The target is a molecular chaperone from Halobacteriales.

Target sequence: MRREIEAFGDALVGRAGRLAGRAQERHPLPNDLLESDDAYLVVFDAPDVDIDDVQVRFAEGTVHVRIDRTREHREGFEMRFPGRGMTLDGHVDLPTGVTVDPAGASAKLTDTGVLRIEIPKVDDPDDGPVRIPTDEPVDEPDPIDPDEGTDDPDAYDPDGN

Starting minibinder: SLKKDFFIFRKQFVKDNSKVLSKELKEILLDPETDNDTLYKVLKYIKKFFKKSGKYSLKKIEQAEKGMDYADKVLKKEYGAENFALIKVKN

A model of the two together, with the target as the first chain:
């Protein structure tokens, strides 16, 4: 009886923790949006993440952040209340009427778990003769991959049928 | 076309990594209706797995990165290059 009640109580606490974690995952990550003459700066808290856990994208005027972090296993400890969200999302719409240069954007994750995303504004379009990047567009993706021992003809078919 | 090339890449990627990919990951990668944002996320996840496990060659990591590059190119074409970027995170 006592062991069954404790096991049932432990299951309830574990479910409550998972529910709390899911609630965090459903709420958008808060952000700061800052602006200078030359750029926007977006700031998110991103604690307990590796740079590989973070995806930053710009699409149609919106900066999107996704965090897919994993729990560290610690020897000698068992999970009793998994109350932290592991998949977190946030976004910020940049003000309309200002053109940005997404190709020039950068992101840095600091040692203290702060994610900083800088997105340059575009200078006056009449400011120069041409603003194309110096690296040429590559429209010849080579699917030949130096992978572990496949010579499959898929590398042959980069064709657009 | 870039979209067809990416699908061909995805088929080969699944074939090359069949023993390590879960059924769910294979289904996502092989479904022609999977959106390119999801494909990027999945390929990044697989790259992370290859890197952190320590059991896989640099070539496998580079193959996953090639897939991420395909997804980036397709997304830029869908949105227009001035309207889209995948922003690399650095420390």
């Amino acid at each position: 009886m006592r062991r069954e009640i404790e096991a049932f109580g432990d299951a309830l606490v574990g479910r409550a923790g998972r529910l709390a974690g899911r609630a965090q995952e459903r709420h958008p990550l808060p952000n700061d949006l800052l602006e200078s003459d030359d750029a926007y700066l977006v700031v998110f808290d991103a604690p307990d993440v590796d740079i590989d856990d973070v995806q930053v994208r710009f699409a149609e005027g919106t900066v999107h952040v996704r965090i897919d972090r994993t729990r560290e296993h610690r020897e000698g400890f068992e999970m009793r209340f998994p109350g932290r969200g592991m998949t977190l999302d946030g976004h910020v719409d940049l003000p309309t009427g200002v053109t940005v240069d997404p190709a020039g954007a950068s992101a840095k994750l600091t040692d203290t778990g702060v994610l900083r995303i800088e997105i340059p504004k575009v200078d006056d379009p009449d400011d120069g003769p041409v603003r194309i990047p110096t690296d040429e567009p590559v429209d010849e993706p080579d699917p030949i991959d130096p992978d572990e021992g496949t010579d499959d003809p898929d590398a042959y078919d980069p064709d657009g049928n | 076309s870039l979209k067809k090339d990416f699908f061909i890449f995805r088929k080969q990627f699944v074939k090359d990594n069949s023993k390590v990919l879960s059924k769910e990951l294979k289904e996502i990668l092989l479904d022609p209706e999977t959106d390119n944002d999801t494909l990027y996320k999945v390929l990044k996840y697989i790259k992370k797995f290859f890197k952190k496990s320590g059991k896989y060659s640099l070539k496998k990591i580079e193959q996953a990165e090639k897939g991420m590059d395909y997804a980036d190119k397709v997304l830029k074409k869908e949105y227009g290059a001035e309207n889209f970027a995948l922003i690399k995170v650095k420390n």

All structures and outcomes below were computed, and none was confirmed by experiment.

## Mutant 1: Phe84

The binder received valine in place of Phe84, a strand residue resting against target Ala59. The edit weakened predicted binding. No reliable pose emerged, but valine may have been too small to cover that surface.

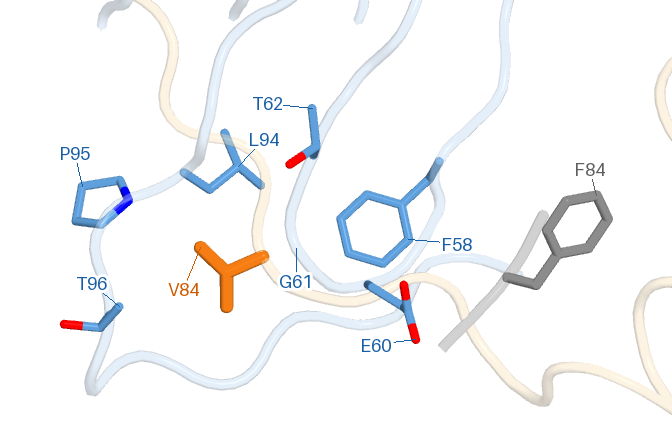
Valine in place of Phe84 near target Phe58 and Glu60, overlaid on the earlier pose, with the old side chain gray, the new orange and target residues blue. Throughout, dashed lines are the polar contacts of just the one model drawn; only those that persist from model to model count as bonds in the text.

## Mutant 2: Tyr40

Glycine went in place of Tyr40, which lay against target Gln55 from the binder's third helix. The modelled mutant bound less favorably than the running best. Its placement was uncertain; glycine removed the ring and may also have loosened the helix.

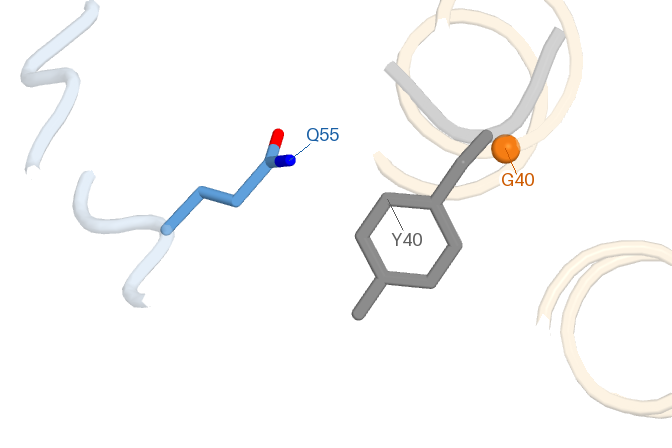
Glycine in place of Tyr40 beside target Gln55, overlaid on the earlier pose.

## Mutant 3: Ile8 and Phe84

Phenylalanine in place of first-helix Ile8, which had no steady target contact, accompanied isoleucine in place of Phe84, which touched target Ala59. The binder was expected to bind less tightly. No dependable pose was found, and neither edit could be blamed alone.

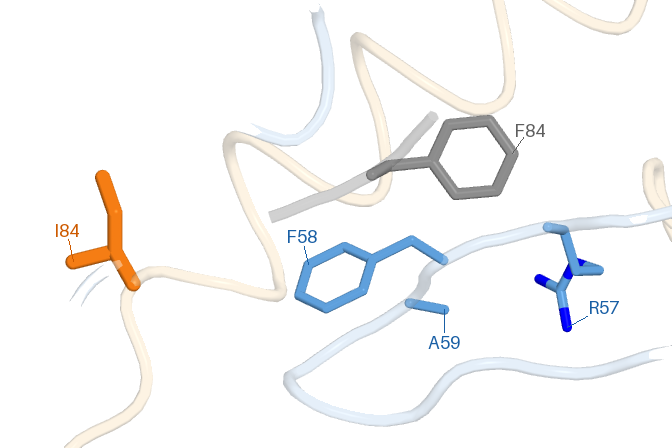
Isoleucine in place of Phe84 near target Arg57, Phe58 and Ala59, overlaid on the earlier pose.

## Mutant 4: Lys44

The third helix took tryptophan in place of Lys44, which only grazed target Ile51, Asp52 and Val54. The edit greatly strengthened predicted binding and was carried forward.

In a shifted pose, Trp44 lay against target Asp53, Val54, Gln55, Arg66 and Asp68. Binder Lys48 gained packing with target Asp53 and a salt bridge to Asp68. The broad, rigid ring probably covered a surface that the slender lysine had left open.

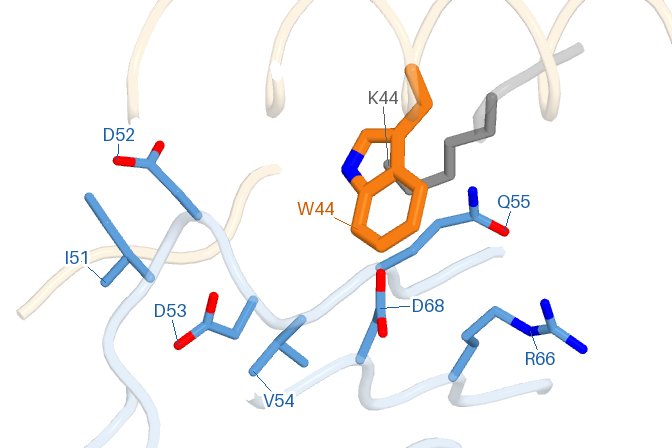
Tryptophan in place of Lys44 among target Asp53, Val54, Gln55, Arg66 and Asp68.

## Mutant 5: Ile87

Threonine went in place of Ile87, a loop residue that shared a backbone hydrogen bond with target Val56 and nestled against Val56, Ala105, Ser106 and Ala107. The modelled mutant bound less favorably than the running best. Those contacts survived a shift in pose, suggesting that a smaller, more polar side chain suited this largely nonpolar patch less well.

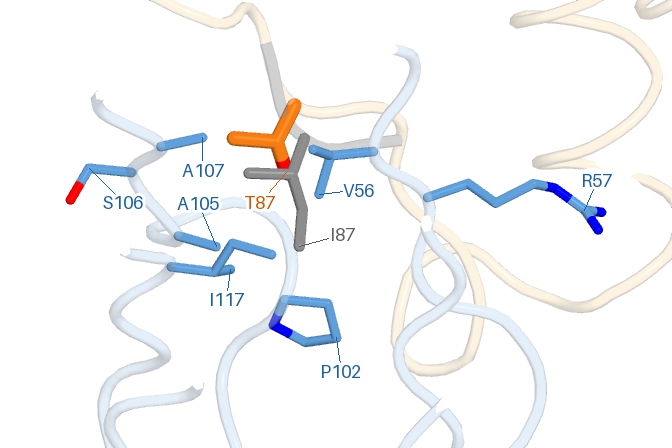
Threonine in place of Ile87 near target Val56, Ala105, Ser106 and Ala107.

## Mutant 6: Lys3

The first helix took phenylalanine in place of Lys3, which had no lasting target contact. The binder was expected to bind about as tightly, and the edit was not kept. Phe3 merely brushed target Pro141, apparently too lightly to matter.

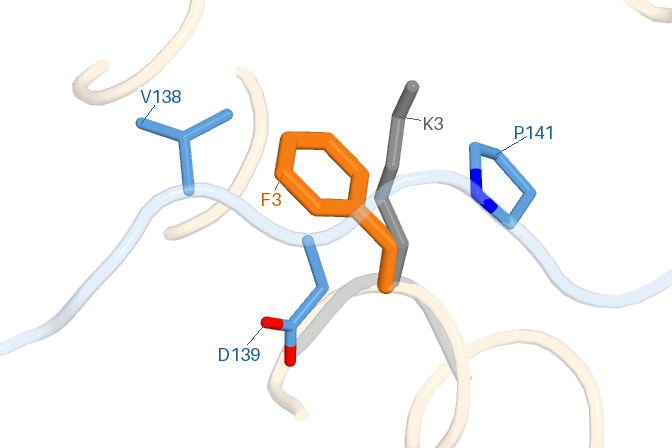
Phenylalanine in place of Lys3 near target Val138, Asp139 and Pro141, in the new pose.

## Mutant 7: Trp44 and Asn83

Leucine went in place of Trp44, which covered the target patch around Gln55, and phenylalanine in place of loop residue Asn83, whose backbone bonded to that of target Glu60. Together they greatly weakened predicted binding. Losing the large ring was a plausible cause, but the edits were not separated and no trustworthy pose resulted.

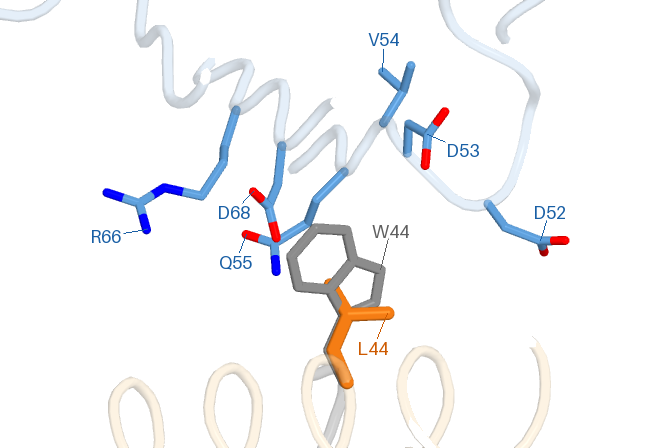
Leucine in place of Trp44 near target Gln55, Arg66 and Asp68, overlaid on the earlier pose.

## Mutant 8: Lys48

The third helix took alanine in place of Lys48, which formed salt bridges with target Asp53 and Asp68 and a hydrogen bond to the latter's backbone. The modelled mutant bound far less favorably than the running best. Ala48 scarcely reached target Asp52, and binder Lys52 lost its bridge to target Asp50. This acidic cluster seemed to need a long, positive side chain.

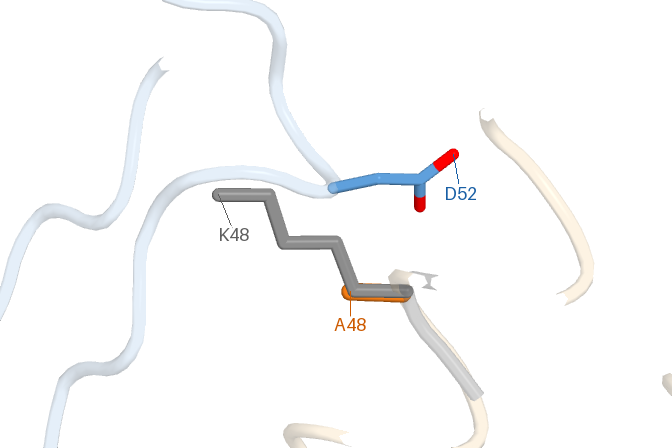
Alanine in place of Lys48 beside target Asp52, in the new pose.

## Mutant 9: Thr34 and Lys77

Serine in place of loop residue Thr34 came with glutamate in place of fourth-helix Lys77; neither original residue steadily touched the target. The binder was expected to bind about as tightly, so the running best stood. The replacements also lacked steady contacts, which probably explained the indifference.

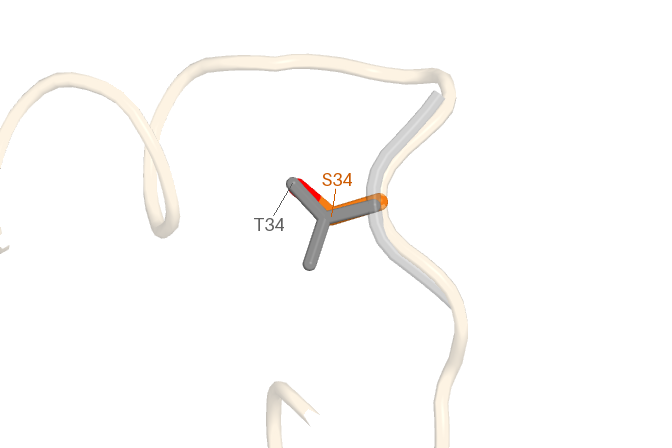
Serine in place of Thr34, with no target residue near enough to show.

## Mutant 10: Glu33 and Trp44

Phenylalanine went in place of Glu33, a loop residue without steady target contact, and serine in place of Trp44, which covered target Gln55 and its neighbors. The pair sharply weakened predicted binding. Phe33 found no partner, Ser44 made only a hydrogen bond to target Gln55, and binder Tyr40 lost its packing there. The contacts pointed to position 44, although that edit was not isolated.

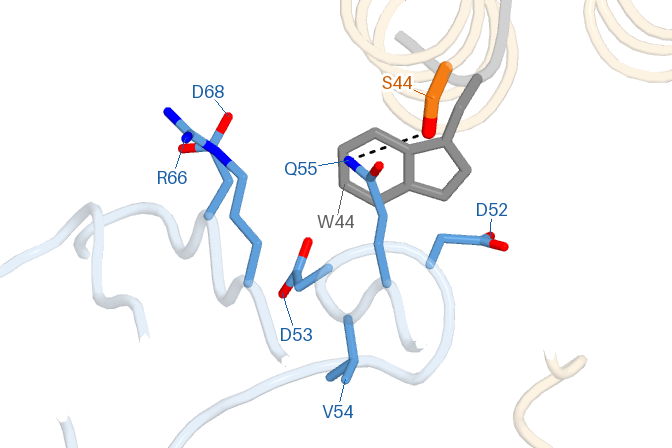
Serine in place of Trp44 near target Gln55, Arg66 and Asp68.

## Mutant 11: Lys41

The third helix took asparagine in place of Lys41, whose positive charge sat close to target Arg66. The modelled mutant bound more favorably and became the running best. Asn41 hydrogen-bonded to target Gln55, and in the shifted pose binder Lys47 gained a salt bridge to target Asp52. Trading charge repulsion for a neutral polar contact likely helped.

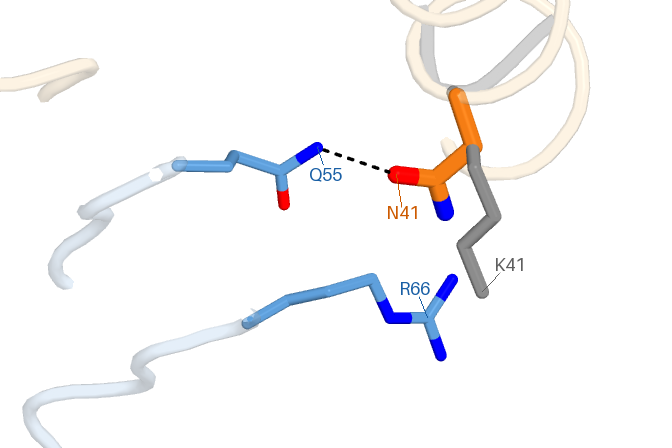
Asparagine in place of Lys41 beside target Gln55 and Arg66.

## Mutant 12: Lys90

Phenylalanine went in place of Lys90, a loop residue sharing backbone hydrogen bonds with target Ala107 and Leu109. The binder was expected to bind roughly as tightly, and lysine stayed. The bonds persisted, suggesting that this position worked mainly through its backbone.

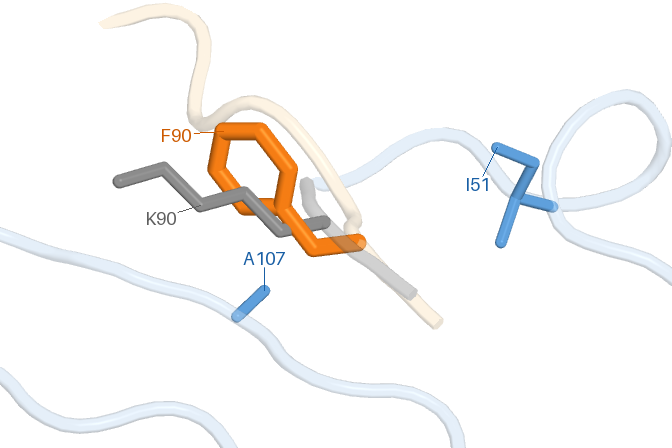
Phenylalanine in place of Lys90 near target Ile51 and Ala107.

## Mutant 13: Trp44 and Tyr45

Tyrosine in place of Trp44, which spanned the target patch around Gln55, accompanied leucine in place of Tyr45, which leaned on target Asp68. The edits weakened predicted binding.

Tyr44 touched target Gln55 and hydrogen-bonded to the backbone of Asp52, while Leu45 made no steady contact. Binder Tyr40 and Asn41 lost their contacts with target Gln55, and binder Lys48 its bridge to target Asp68. Reduced coverage at either edited position could have been responsible.

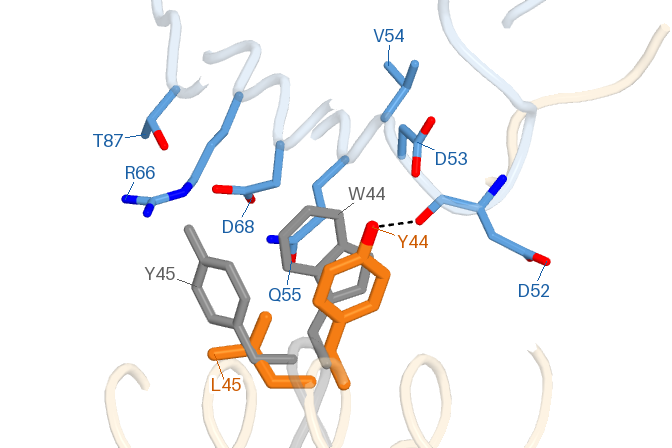
Tyrosine in place of Trp44 and leucine in place of Tyr45 near target Asp52, Gln55 and Asp68.

## Mutant 14: Ile87

Asparagine went in place of Ile87, which sat against target Val56 and Ala105 through Ala107. The modelled mutant bound far less favorably than the running best. The pose moved, and Asn87 held no steady contact, losing even the backbone bond to target Val56. A polar amide was probably too costly to bury there.

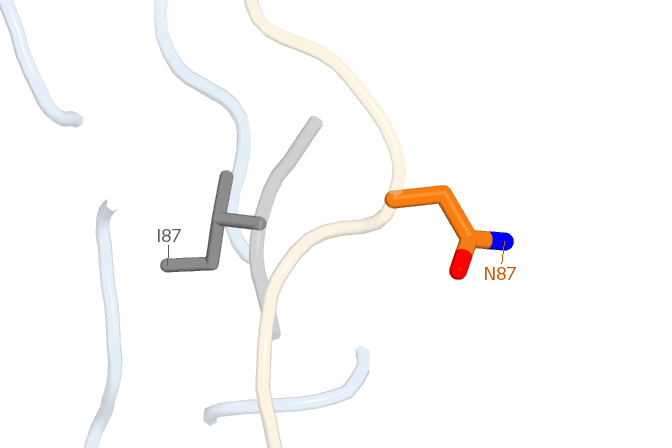
Asparagine in place of Ile87 in the new pose, with no target residue near enough to show.

## Mutant 15: Lys47 and Leu86

Tryptophan went in place of third-helix Lys47, salt-bridged to target Asp52, and isoleucine in place of strand residue Leu86, which rested on target Arg57. The binder was expected to bind more tightly, and both edits were kept. Trp47 lay against target Asp52, Ile86 only skimmed target Val56 and Arg57, and binder Asn41 gained a hydrogen bond to that arginine. The new packing or shifted pose may have helped, but neither edit was tested alone.

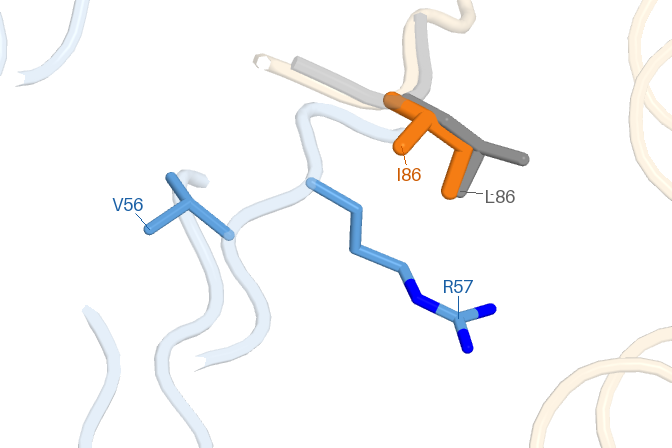
Isoleucine in place of Leu86 near target Val56 and Arg57, in the new pose.

## The overall best

Mutant 15 ranked highest, with predicted binding far better than the start's. It carried Asn41, Trp44, Trp47 and Ile86.

Final sequence: SLKKDFFIFRKQFVKDNSKVLSKELKEILLDPETDNDTLYNVLWYIWKFFKKSGKYSLKKIEQAEKGMDYADKVLKKEYGAENFAIIKVKN

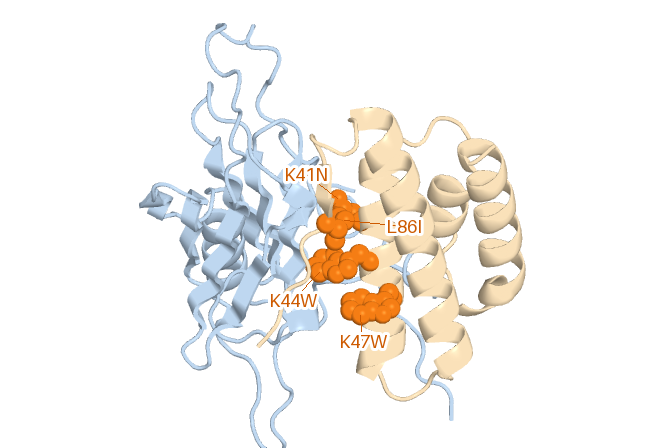
The final complex, with the target pale blue, the binder pale orange and the changed side chains as orange spheres.

## What this target wants

Along the binder's third helix, the predictions favored tryptophan at 44 over the target patch around Gln55, tyrosine at 40, and a neutral hydrogen-bonding residue at 41. They also favored lysine at 48, facing target Asp53 and Asp68. Binder Lys51 and Lys52 added salt bridges nearby but were never varied, and Trp47 and Ile86 were supported only as a pair.

Toward the binder's C-terminus, the models favored backbone pairing through positions 83, 85, 87 and 90, with phenylalanine at 84 and nonpolar isoleucine at 87. They argued against polar residues at 87, positive charge beside target Arg66, and smaller side chains at 40, 44, 48 or 84.